How does an antibody grip a surface of loops and short stretches of strand that offers plenty of acidic and polar groups but little hydrophobic bulk? That is the problem at this site on a cupin type-2 domain-containing protein from Verrucomicrobiota. Covering a carboxylate strips away its water, a cost that hydrogen bonds or opposite charges must repay. All structures here are computed, so every effect on binding is a prediction rather than a measurement.

Target: MSFLNLEQLPFVGMSYEFAGEKQGAPFSAYIVTAKPGQGPPLHTHPYVEVAFTLEGCATITVGEETHEVNDGGIVVIPANTPHRFVNTGDATLRQIGIHASPRFIQTNLA

Starting antibody Fv: VH: QVQLVQSGAEVKKPGASVKVSCKAFGYTFTDYSIHWVRQAPGQGLEWVGWIEPEYGITRYAQKFQGRVTMTRDTSISTAYMELSRLRSDDTAVYYCARANEENESALSSWGQGTMVTVSS VL: DIQMTQSPSSVSASVGDRVTIACQASQYISRKVNWYQQRPGKAPQLLIYKASNLQSGVPSRFSGSGSGTDFTLTINSLQPEDFATYYCQQRFSSGSTFGGGTKLEIK

Numbering is sequential along each chain, and antibody residues are marked VH or VL. In the starting model, VH S33, VH H35, VH W50 and VL R91 surround target D90, while VL K32 and VL K50 meet other acidic residues. This design is our template until a mutant improves on it.

What happens with VH Y55F/E104L and VL F92K/S94K?

Result: This mutant is a far poorer predicted binder. In the template, VH E104 hydrogen-bonds to target T92, VL F92 lies against target N70, and VL S94 hydrogen-bonds to target E68. Leucine's side chain cannot hydrogen-bond, but the mutant has no reliable pose, so the cause stays open.

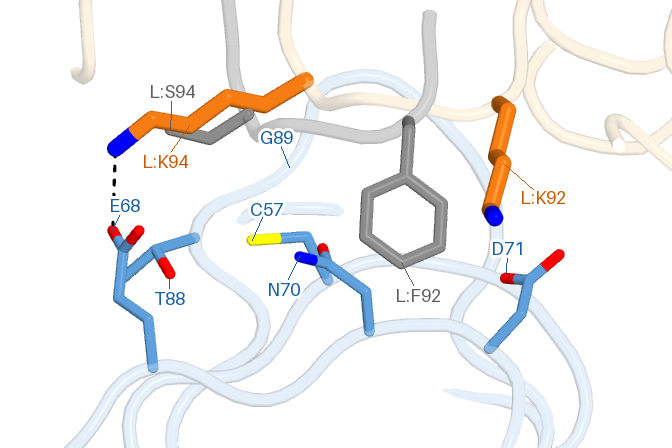
VL F92K/S94K is shown near target C57, E68 and N70, with old side chains gray, new ones orange and target residues blue. These views use one predicted model apiece and draw its polar contacts as dashes; some don't hold up in repeat predictions, and the text doesn't count them.

How about VH E104A with VL R91S/F92M?

Result: These substitutions are expected to hurt badly. They remove the side chains that bond to target T92 and form a salt bridge with target D90, along with the ring beside target N70. The losses may add up, though the new arrangement is uncertain.

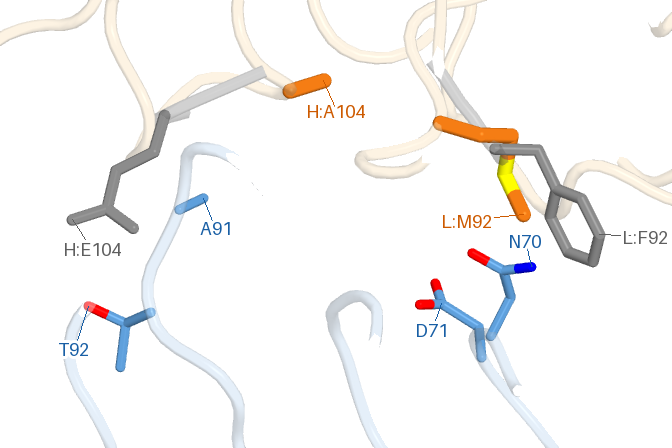
VL F92M and VH E104A appear with target N70, D71, A91 and T92.

What do VH S33G/I57V and VL S93G do?

Result: We expect a much weaker binder. VH S33 normally hydrogen-bonds to target D90, VH I57 rests on target P36, and VL S93 grazes target C57 and N70. The glycines remove hydroxyls and may loosen their loops, but no dependable model confirms this.

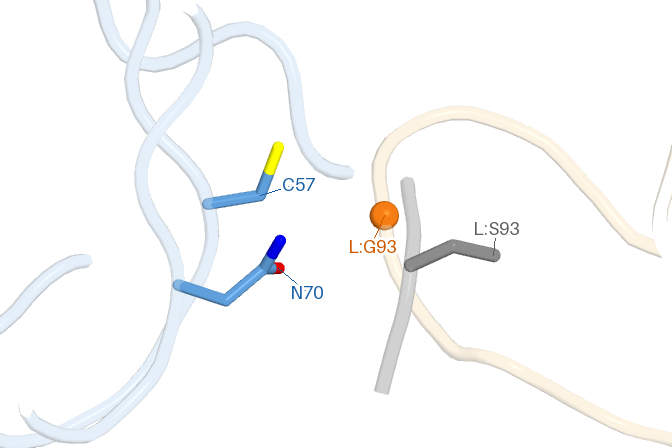
VL S93G is drawn beside target C57 and N70.

Where do VH S33N/Y55F and VL S94K take us?

Result: To a far poorer predicted binder, with no settled pose. Both replaced serines hydrogen-bond to carboxylates in the template, target D90 and E68. Lysine might seem a natural partner for glutamate, but a favorable charge may not help if the side chain is too long.

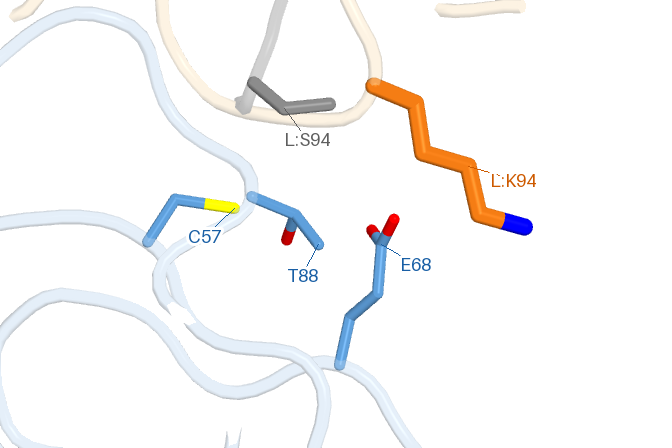
VL S94K is shown with target C57, E68 and T88.

What follows from VH R59T with VL S93V/S94D?

Result: The set is expected to hurt greatly. Threonine may fall short of the target T88 backbone, which VH R59 reaches, and aspartate at VL 94 could repel target E68. Both are inferences from the template, since the mutant's placement is unclear.

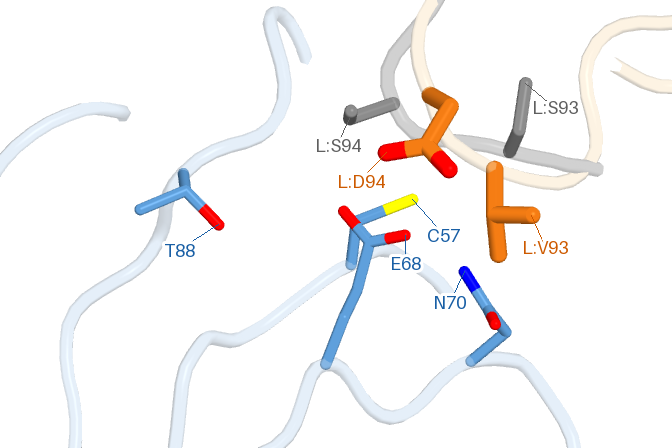
VL S93V/S94D is overlaid on the template's pose near target C57, E68 and N70.

How does VH W50Q/E52W/R59Y with VL R91K fare?

Result: It is expected to be a far weaker binder, and its contacts are unresolved. The broad ring of VH W50 covers target G89 and D90 in the template. Glycine leaves the backbone accessible to a flat partner, and a tryptophan at VH 52 may be unable to fill that role.

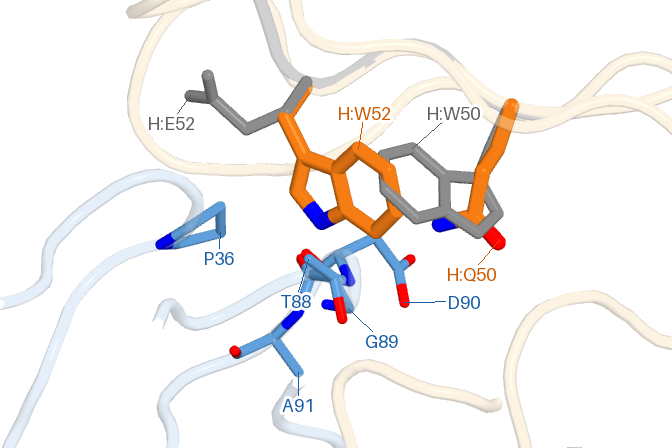
VH W50Q/E52W is laid onto the template's pose beside target P36, G89 and D90.

And VH W50Y/I57H with VL R91Y/S94H?

Result: This is a much poorer predicted binder. Packing against target P36 and G89 changes together with polar contacts to target D90 and E68. Without a trustworthy pose, we cannot apportion the blame.

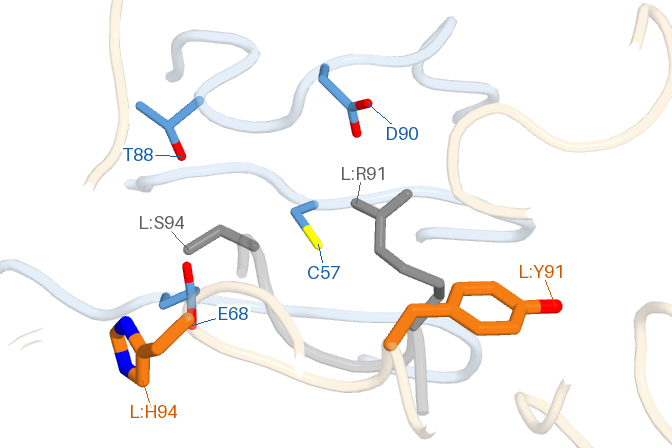
VL R91Y/S94H is superimposed on the template's pose with target C57, E68 and D90.

What should we expect of VH Y55V/I57V with VL R91N?

Result: It is a poorer predicted binder, though by less than the preceding mutants. The valines shrink side chains near target P36, and asparagine lacks the charge that pairs with target D90. The new geometry is uncertain, and no single substitution can be held responsible.

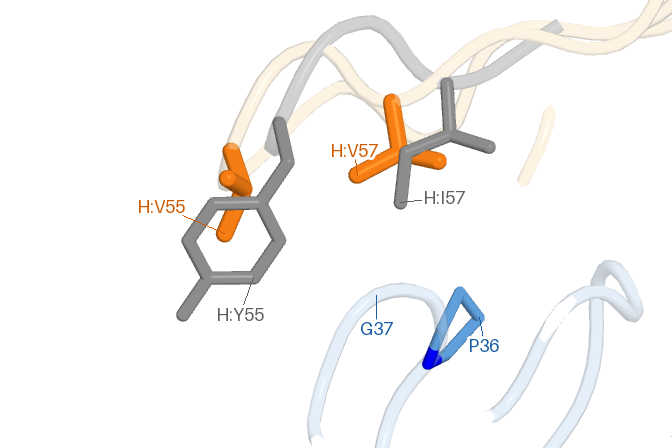
VH Y55V/I57V appears beside target P36 and G37.

What comes of VH E104F with VL K32R/S93T?

Result: The combination is expected to help, and it becomes the template. VH F104 gives up glutamate's contacts with target A91 and T92 and only brushes target E55, but VH E101 takes over hydrogen bonding to target T92. Where VL K32 bridges target E55 and D71, arginine concentrates on the latter, adding packing to the salt bridge. VL T93 stays peripheral.

These gains apparently outweigh two costs: VH S33 trades its bond to the target D90 side chain for a backbone bond, and VH R59 stops packing against target T88.

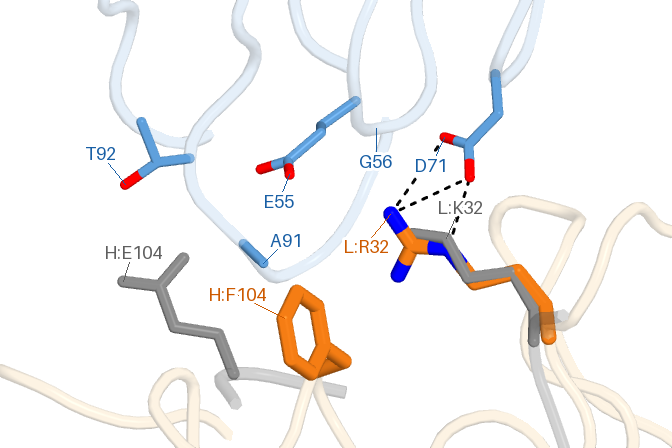
VL K32R and VH E104F are shown with target E55, D71, A91 and T92.

On this template, what do VH S33R/Y55T and VL R91S/F92V do?

Result: They are expected to hurt severely, and no convincing pose emerges. Arginine may crowd the spot where VH S33 meets target D90. The salt bridge from VL R91 also goes, as does the VL F92 ring lying against target N70 and D71.

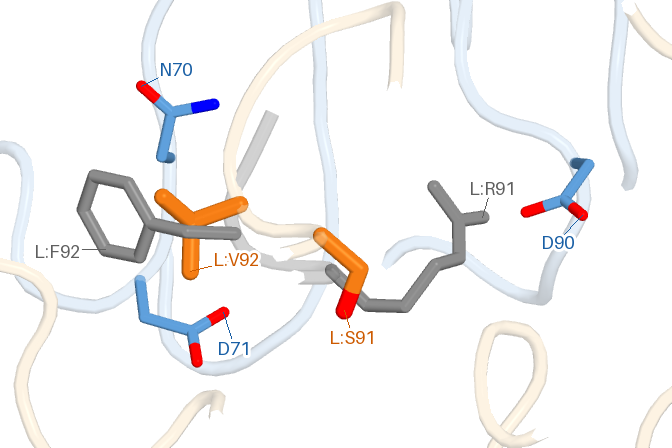
VL R91S/F92V is placed on the template's pose near target N70, D71 and D90.

How about VH S33M/F104Y with VL S30T/F92Y?

Result: A far weaker binder is expected. VH F104 and VL S30 make only glancing contacts, and tyrosine preserves the ring at VL 92. Suspicion therefore falls on methionine's bulk beside target D90, although we lack a reliable structure to check.

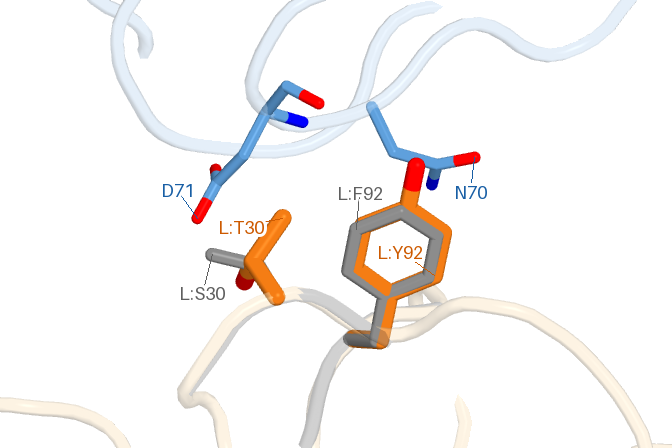
VL S30T/F92Y is overlaid on the template's pose beside target N70 and D71.

What if we combine VH I57V with VL R91G/T93R?

Result: We get a much poorer predicted binder, of uncertain pose. The substitutions trim the side chain on target P36, remove a charge facing target D90, and put a long arginine where threonine skims target C57, E68 and N70. A reshaped CDR-L3 is one possible explanation.

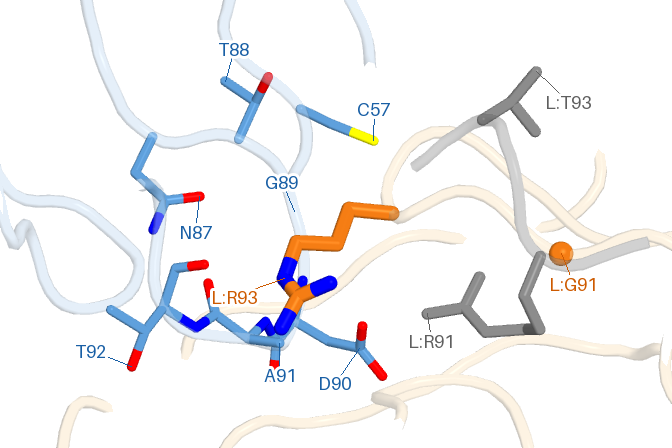
VL R91G/T93R is laid onto the template's pose with target C57, T88 and D90.

What is the effect of VH W50Q/S105V with VL S30R/S94I?

Result: These are expected to hurt substantially. The mutant cannot be placed with confidence, but it lacks both the ring over target G89 and the hydroxyl that bonds to target E68. Those seem likelier causes than losing the faint contacts of VH S105 and VL S30.

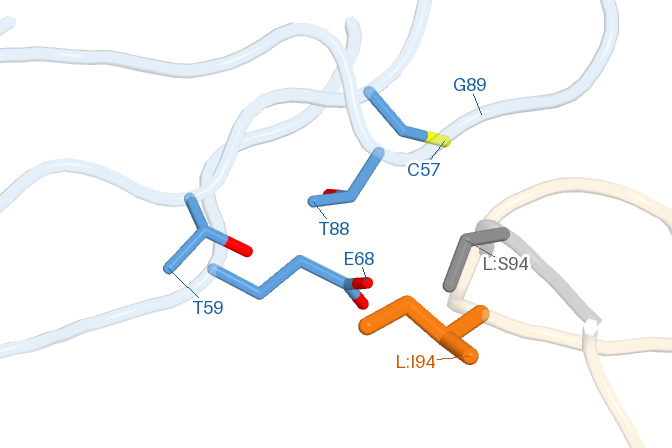
VL S94I is superimposed on the template's pose near target C57, T59 and E68.

How does VH W50H/I57S/E101T/S105R compare?

Result: It is a far poorer predicted binder. Smaller residues replace those meeting target G89, P36 and T92, while a large one arrives near target D90. Poor fit may outweigh any attraction to the new arginine, but the pose is unresolved.

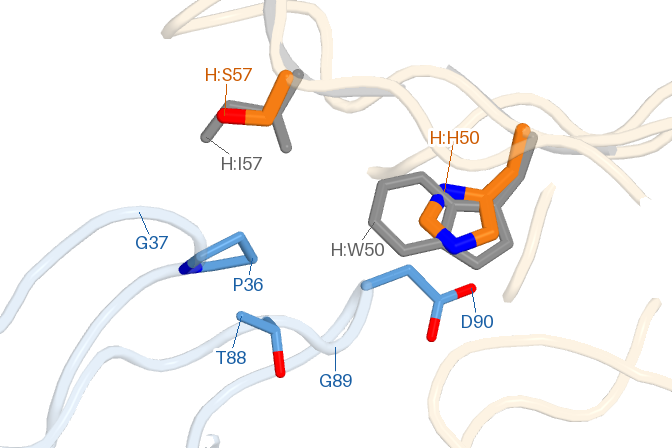
VH W50H/I57S is drawn with target P36, G89 and D90.

What about VH E52V/S105N with VL S30N/F92Y?

Result: This mutant is expected to be a stronger binder and is our new template. VH V52 keeps the contact with target P36 and adds one with target D90, plausibly also easing repulsion by removing a nearby negative charge. VH N105 turns a marginal contact into a hydrogen bond to target D90, and VH S33 returns to that residue's side chain.

VL N30 now rests against target D71, VL Y92 preserves phenylalanine's contacts, and VH Y55 settles against target K35. The credit belongs to the set.

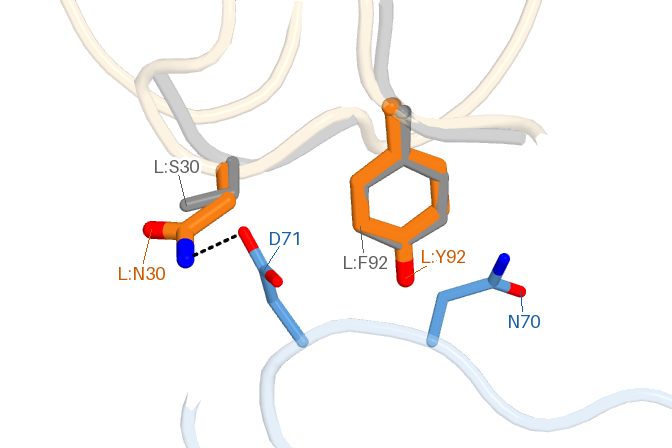
VL S30N/F92Y appears beside target N70 and D71.

What happens with VH H35I/R59N/N105I?

Result: They are expected to hurt a great deal. The isoleucines lose the hydrogen bonds to target D90, and VH N59 loses arginine's hold on the target T88 backbone. Replacing a carboxylate's polar partners with hydrocarbon probably leaves its loss of water unpaid.

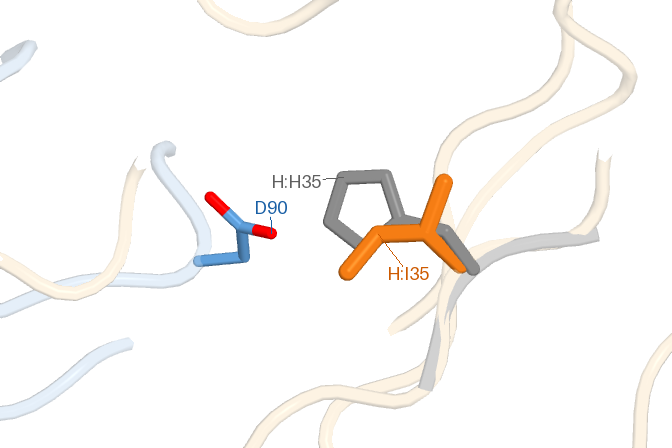
VH H35I is shown with target D90.

And VH R59D/E101Y with VL K50R/Y92L?

Result: The mutant is expected to be a much weaker binder. VH D59 lets go of target T88, VH Y101 of target A91 and T92, and VL R50 of target E55, despite keeping its charge. VL L92 still lies against target N70 and D71 but loses the backbone hydrogen bond. This broad loss of polar contacts likely explains the drop.

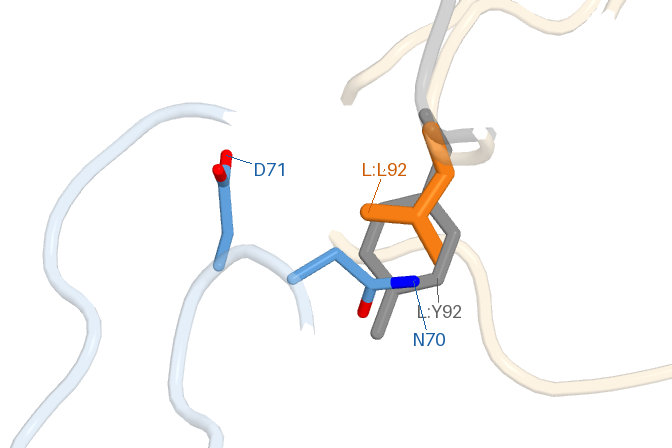
VL Y92L is drawn beside target N70 and D71.

What do VH Y55N/N103L and VL R91N bring?

Result: A better predicted binder, which replaces the template. VH N55 exchanges packing against target K35 for a hydrogen bond to the target P36 backbone. VH E54 gains a salt bridge with target K35 and VH F104 closes onto target E55, while VH I57 leaves target P36. VH 103 has no stable contact before or after, so contacts do not explain its role.

VL N91 gives up the salt bridge to target D90, perhaps affordably because VH supplies that residue with hydrogen bonds. The same substitution appears earlier in a poorer predicted binder, so a group's outcome is no verdict on each member.

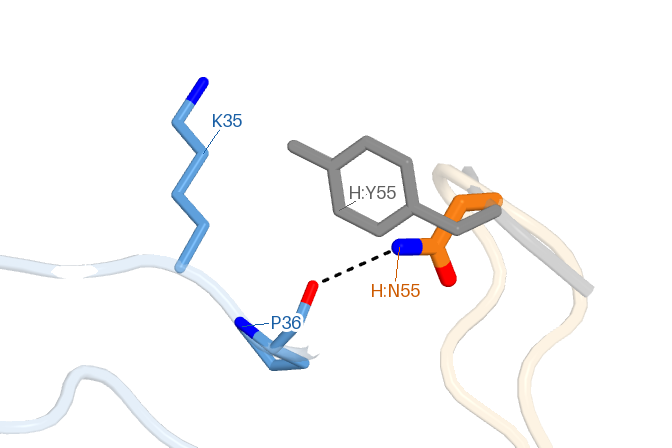
VH Y55N is shown with target K35 and P36.

This last template is the best design overall, a far better predicted binder than the start, with a confidently modelled interface. It carries VH E52V/Y55N/N103L/E104F/S105N and VL S30N/K32R/R91N/F92Y/S93T.

Final design: VH: QVQLVQSGAEVKKPGASVKVSCKAFGYTFTDYSIHWVRQAPGQGLEWVGWIVPENGITRYAQKFQGRVTMTRDTSISTAYMELSRLRSDDTAVYYCARANEELFNALSSWGQGTMVTVSS VL: DIQMTQSPSSVSASVGDRVTIACQASQYINRRVNWYQQRPGKAPQLLIYKASNLQSGVPSRFSGSGSGTDFTLTINSLQPEDFATYYCQQNYTSGSTFGGGTKLEIK

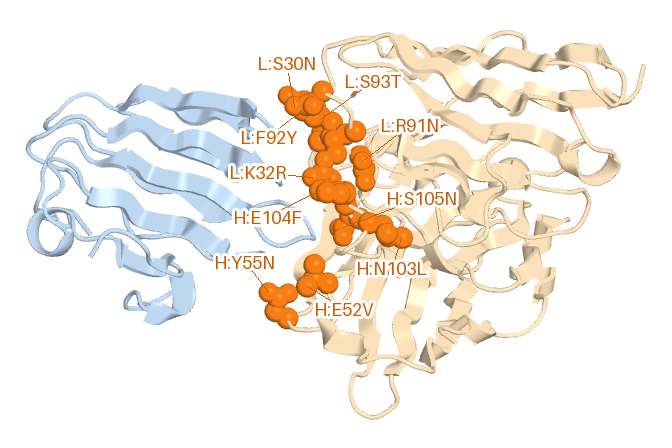
The whole final complex shows the target in pale blue and the binder in pale orange, with side chains that differ from the start as orange spheres.

So what does this target want? The predictions favor hydrogen-bond donors around target D90, namely VH S33, H35 and N105, backed by nonpolar packing from VH W50 and V52. In that setting, a positive charge at VL 91 is dispensable.

Around this center, they favor VL R32 and N30 for charge and polar contact at target D71, an aromatic ring at VL 92 against target N70, and the small hydroxyl of VL S94 at target E68. VH E101 hydrogen-bonds to target T92, VH N55 meets the target P36 backbone, VH E54 pairs with target K35, and VH F104 lies against target E55.

They disfavor mutants that put hydrocarbon in place of the donors around target D90, or that replace VH S33, VH W50, VH E101 or VL S94. Since substitutions always come in groups here, each positional preference is an inference. Taken together, the predictions favor polar side chains of the right reach, supported by close packing, over simply adding positive charge to face an acidic site.